Client: The target is an integral membrane protein from Actinomycetes, or possibly one domain of it: MTAGVVAAVRRRLGRRGAYLLLTGVTWLLYGIGTVLDPREGTARAAVVLRAAAPLQTWGWVWVAGGVLAILAAWSRCPARRTWGFAAAFAPPALWALAFGWAWVDGQWPQAWTGAVVWAGAALKVAIVATWRPDLEKIELPPLESGGRGG

The starting design is a 65-residue minibinder: SFFDEVDEDGMSLRDRLRPFAIVFYGILDFIVKFLEKRVDDDNKFLQLLREFRKFVRDFLDFLDN

Where do they meet?

Consultant: Mostly on a hydrophobic helical surface of the target. The binder's first helix lies along target W83, A86, F89, A90, L94 and L97, its second helix reaches target W101, and its N-terminal loop sits near target P78 and P133. Every structure and verdict on binding here is computed, with no experiment behind it. Each trial mutates the parent, meaning the best binder so far, and is compared with it.

Client: What happens with I31->T and F34->M in the first helix?

Consultant: The pair outperforms the parent in silico and is carried forward. Position 31 leaves target L97 for W58, while position 34 moves from target V48 and A51 to A52. Flexible methionine may fit this surface better than a rigid ring, but neither mutation is tested alone.

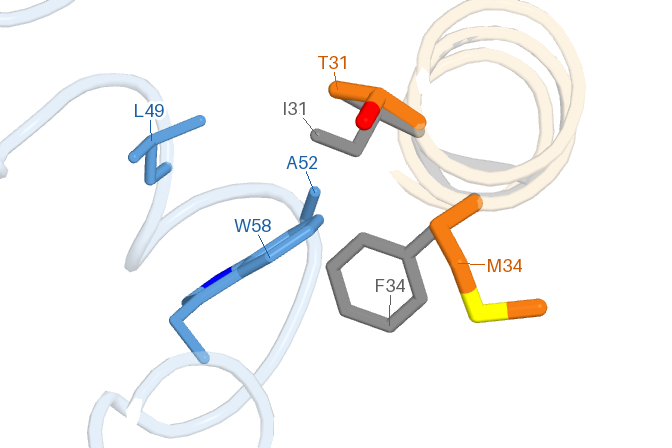
I31->T and F34->M near target L49, A52 and W58, with the old binder laid onto the new pose; old side chains are gray, new ones orange and target residues blue. Only one of the repeated predictions is pictured each time, with dashes for its possible hydrogen bonds; the text counts only contacts that most of the models share.

Client: How about R16->H, I22->L, L35->M and K44->A?

Consultant: A large predicted loss, so the parent stays. In the parent, binder R16 is near the target's own R16, I22 rests on target W83, L35 on target A51 and A52, and K44 on target W101. The variant cannot be placed reliably, which leaves the cause unclear.

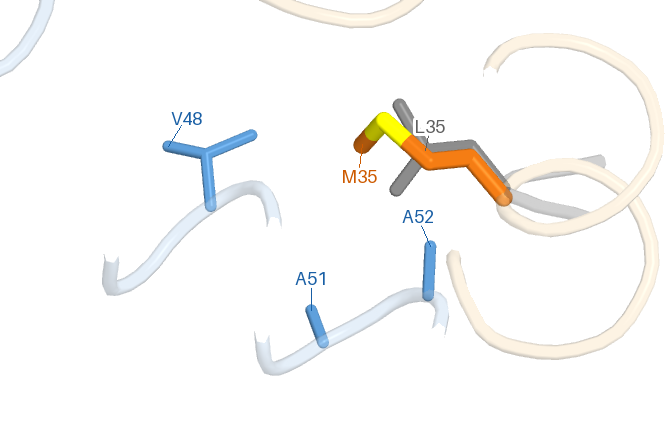
L35->M with target V48, A51 and A52.

Client: And D15->E alone?

Consultant: Predicted affinity is essentially unchanged, and the parent is kept. Either acid only grazes target T82, so the extra methylene seems to find nothing useful to do.

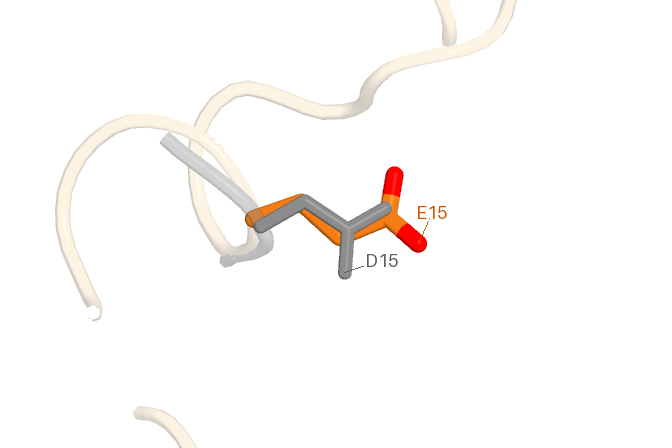
D15->E, with no target residue close enough to draw.

Client: What do P19->E and K44->H do?

Consultant: They are strongly disfavored by the calculation and dropped. Binder P19 normally nestles against target T82 and W83, and K44 against target W101. No trustworthy pose emerges. Putting a charge where proline meets an aromatic ring could be costly, though histidine may share the blame.

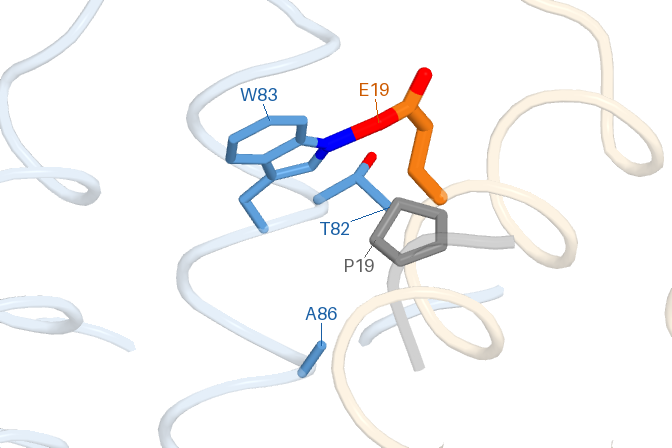
P19->E beside target T82, W83 and A86.

Client: What about F52->L, in the second helix?

Consultant: It is expected to enhance affinity, and it enters the parent. Both side chains touch target L97, while far away binder R16 gains a hydrogen bond to the backbone of target A129. The smaller leucine may let the helices settle differently, but the local contact alone does not explain the gain.

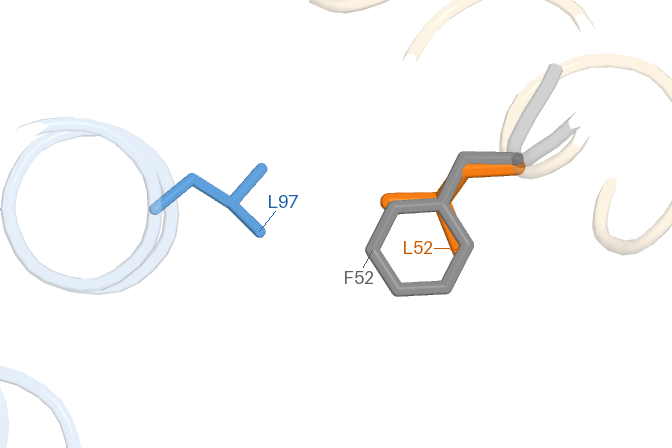
F52->L next to target L97.

Client: How do E8->Y, M11->L, F24->S and L35->I fare?

Consultant: The variant underperforms in silico and is set aside. Tyrosine trades a salt bridge with target R132 for packing and hydrogen bonds to the backbone of target T130 and W131. Binder L11 keeps target P78 and A79, and I35 swaps target A51 for V48. Binder F24 covers target F89, A93 and L97, whereas serine scarcely reaches F89. That lost hydrophobic cover is a plausible cause, though unproven.

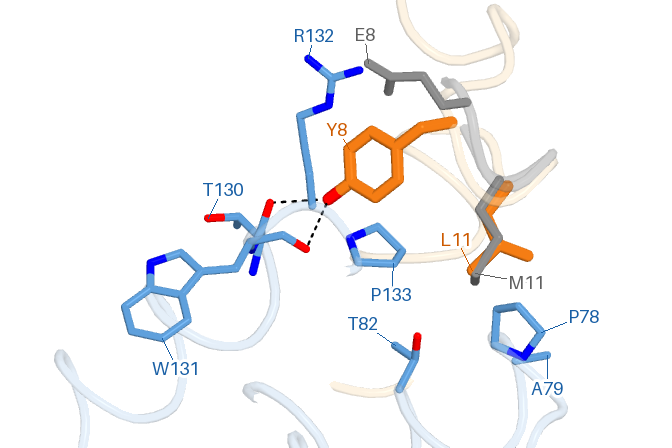
E8->Y and M11->L among target P78, A79, T130, W131, R132 and P133.

Client: And R16->W, I22->W, F45->W and L52->M?

Consultant: This is expected to be a much weaker binder, so none is kept. The parent uses these positions to contact target A129, W83, V48, W101 and L97. Three tryptophans might crowd the interface, and tryptophan cannot mimic arginine's reach and charge, but the modelled complex is too uncertain to tell.

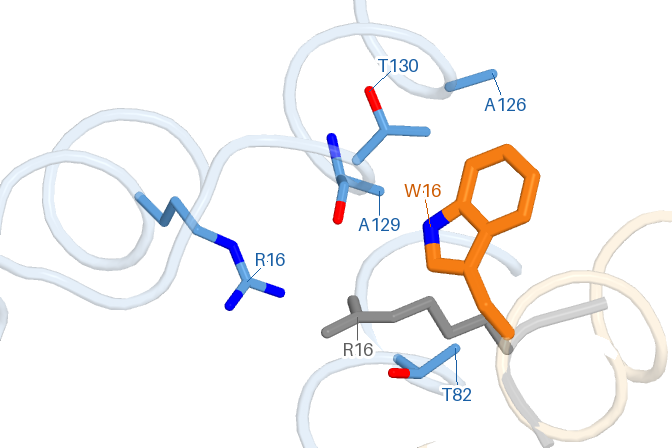
R16->W near target R16, T82, A126, A129 and T130.

Client: What comes of F20->V with T31->I?

Consultant: A predicted gain, making this the new parent. Binder F20 spans target F85, A86, F89, A126 and A129; valine keeps only A86 and F89. The restored I31 moves from target W58 to L94 and L97, natural partners for an aliphatic side chain. The pose shifts, bringing binder L13, R16 and L17 onto target T130, although the hydrogen bond to A129 goes. Removing the ring may permit that shift, but the two mutations are not separated.

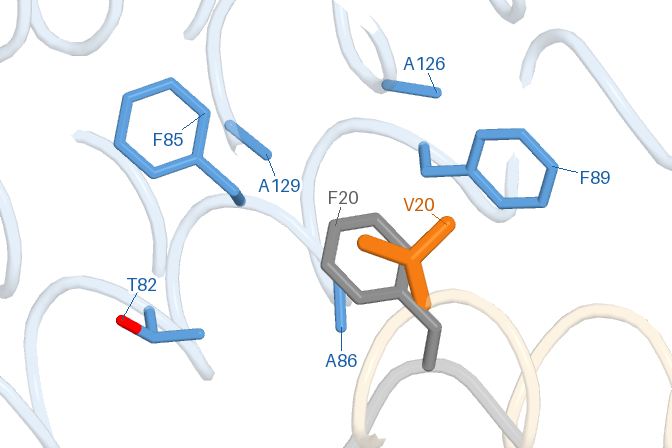
F20->V facing target F85, A86, F89, A126 and A129.

Client: What about M11->L with V20->F?

Consultant: They underperform badly in silico and are discarded. Phenylalanine recovers its broad patch and the hydrogen bond to target A129 returns, yet binder L13 loses target T130. Position 11 keeps target P78 but loses T82. This fits the idea that a ring at 20 holds the binder in a poorer position, although M11->L may contribute. More contacts at one residue need not make a better interface.

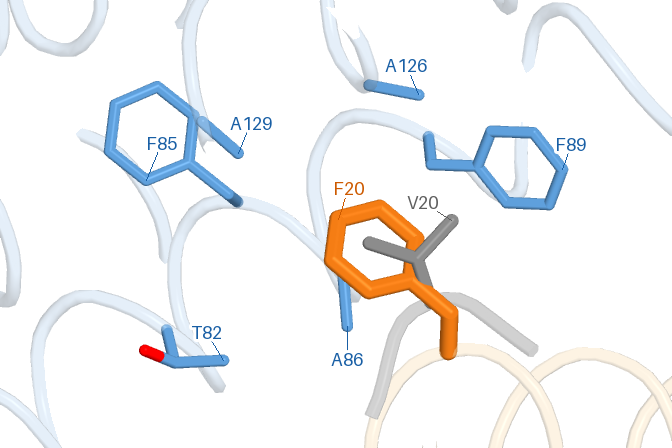
V20->F with target F85, A86, F89, A126 and A129.

Client: Does R57->K matter?

Consultant: The calculation is indifferent, so the parent stands. Neither residue makes lasting contact with the target, and the positive charge is preserved.

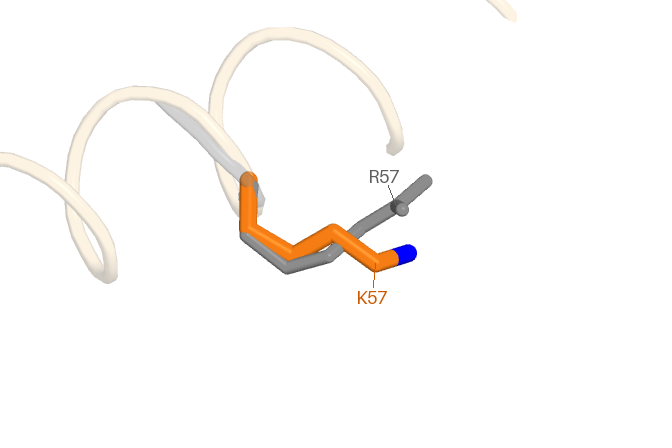
R57->K, with no target residue near enough to show.

Client: And P19->K with I27->V?

Consultant: These are expected to reduce affinity sharply and are not kept. The variant has no dependable pose. Lysine replaces the proline on target T82 and W83, and valine shortens the side chain lying on target A90 and L94. Either could loosen the first helix's fit.

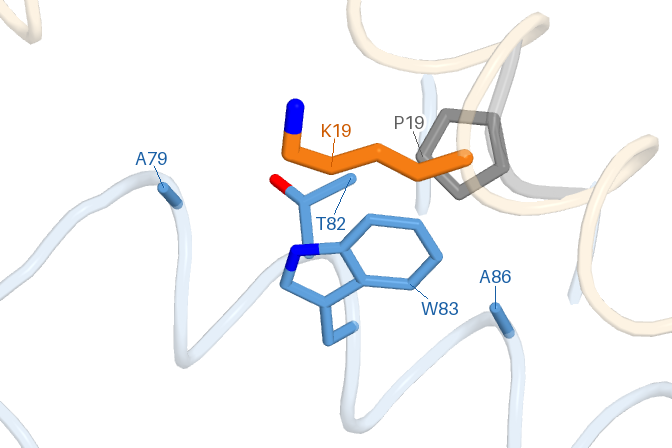
P19->K near target A79, T82, W83 and A86.

Client: How do E8->Q and V20->I compare?

Consultant: They come out about level in silico, and the parent remains. Position 8 only skims target P133, and as glutamine also K137. Isoleucine keeps target A86 and F89 and adds A126, while binder V23 loses A86. Position 20 apparently has room for one more carbon.

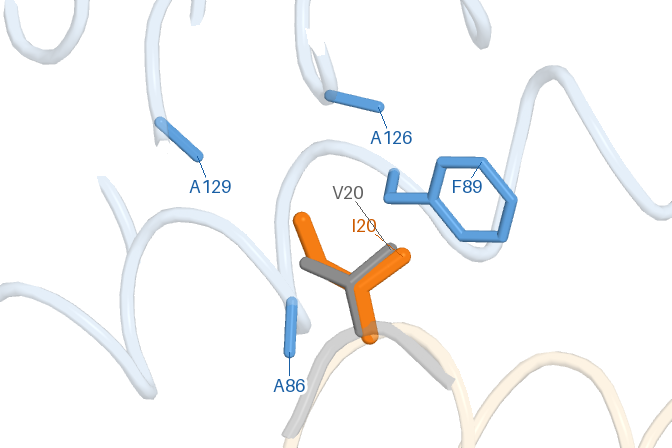
V20->I against target A86, F89, A126 and A129.

Client: What about E8->M, R16->D, I27->W and L28->V?

Consultant: The calculation heavily disfavors them, and all are dropped. Binder E8 has little contact to lose here, but R16 rests on target T130, I27 on target A90 and L94, and L28 on target L97. Aspartate might seem a good partner for target R16, yet any benefit is hidden among the other changes. Without a credible pose, no culprit can be named.

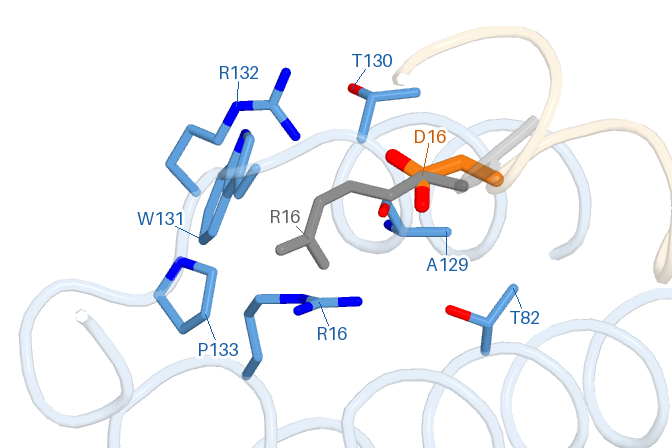
R16->D near target R16, A129, T130, W131 and R132.

Client: What does P19->L do by itself?

Consultant: It brings a large predicted loss, so proline stays. The complex can no longer be modelled with confidence, and this time a single mutation is responsible. Leucine is hydrophobic too, so target T82 and W83 seem to need proline's compact ring, or the backbone shape it imposes.

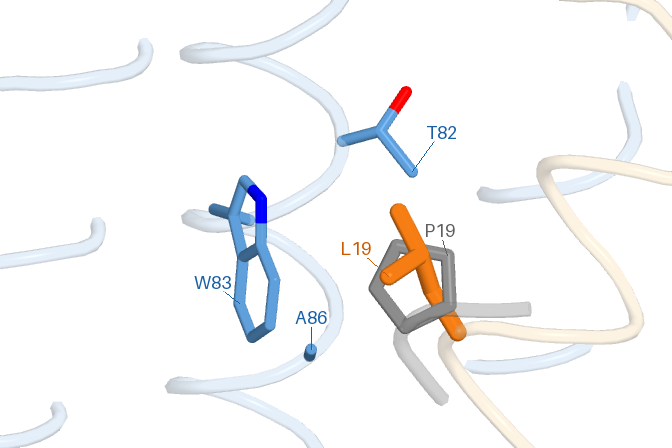
P19->L beside target T82, W83 and A86.

Client: And F3->W, V6->P, D15->E and L17->V?

Consultant: This is expected to be a stronger binder and becomes the parent. Position 3 stays clear of the target, E15 still just brushes target T82, and V17 eases off target T130. Position 6, previously without a steady contact, makes a backbone hydrogen bond to target R132, which also forms a salt bridge with binder E8. Binder R16 leaves the like-charged target R16 and hydrogen bonds to the backbone of target T130 and W131. Proline may stiffen the loop in a useful shape, but no mutation can be credited alone.

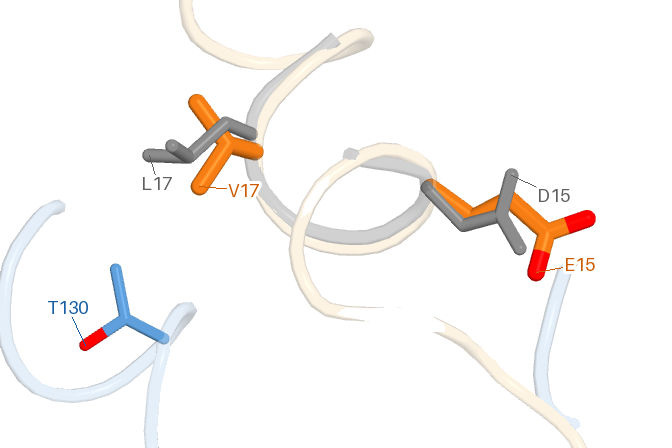
L17->V and D15->E, shown with target T130.

Client: How about E8->F and F30->R?

Consultant: They are expected to reduce affinity and are left out. Phenylalanine at 8 keeps target L135 but cannot form the salt bridge to R132. Binder F30 lies on target A52 and W58, whereas arginine hardly meets W58. Both the lost charge pair and the lost aromatic packing probably count.

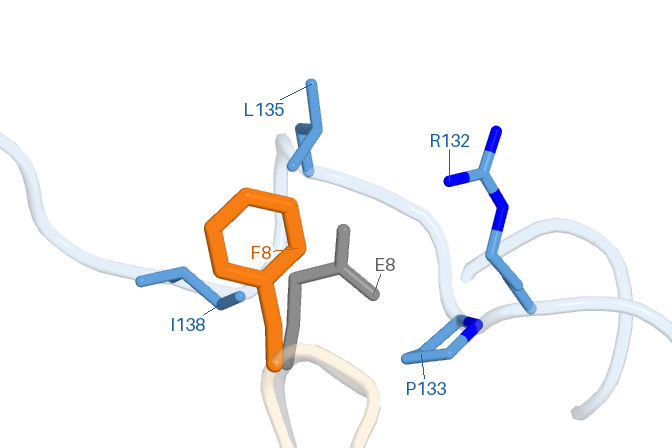
E8->F near target R132, P133, L135 and I138.

Client: And E8->D with P19->G?

Consultant: The pair falls far below the parent in silico and is not adopted. Its placement is unreliable. Aspartate keeps the charge but has less reach toward target R132 and L135. Glycine removes both the ring on target T82 and W83 and the backbone constraint, making it the likelier cause given P19->L.

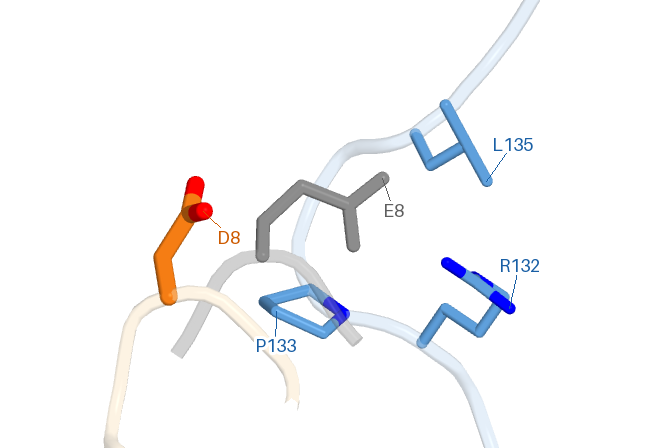
E8->D near target R132, P133 and L135, with the variant laid onto the parent's pose.

Client: Which design is best overall?

Consultant: The one carrying F3->W, V6->P, D15->E, L17->V, F20->V, F34->M and F52->L, with position 31 back to isoleucine. It far outperforms the start in silico, and its interface is confidently predicted: SFWDEPDEDGMSLRERVRPVAIVFYGILDFIVKMLEKRVDDDNKFLQLLRELRKFVRDFLDFLDN

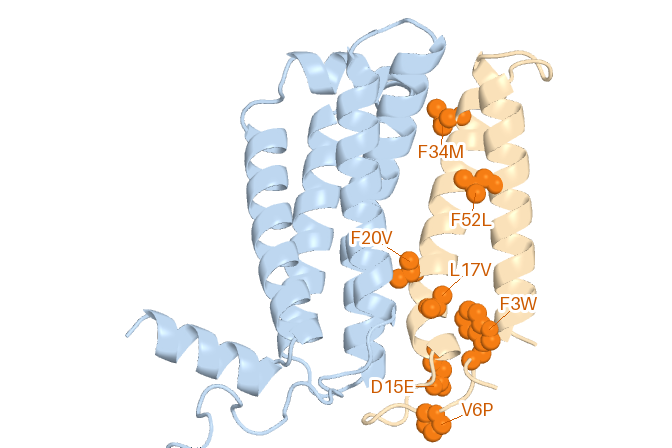
The final complex, with the target pale blue, the binder pale orange and side chains that differ from the start as orange spheres.

Client: So what does this target want from a binder?

Consultant: The predictions favor a well-fitted hydrophobic helix face. Binder position 19 wants proline against target T82 and W83; every variant replacing it fares far worse. Position 20 suits valine or isoleucine on target A86 and F89. The best design has aromatic rings at 24, 30 and 45 for target F89, W58 and W101, aliphatic side chains at 27, 28 and 31 along target A90, L94 and L97, and methionine at 34 by target A52. Leucine is favored over phenylalanine at 52.

At the polar end, the models favor binder P6 and E8 engaging target R132, and binder R16 bonding to the backbone of target T130 and W131. Conservative swaps at 15 and 57 matter little. Above all, avoid replacing P19. On weaker evidence from combined mutations, also avoid a bulky ring at 20, polar or charged residues at 24 and 30, and giving up the arginine at 16.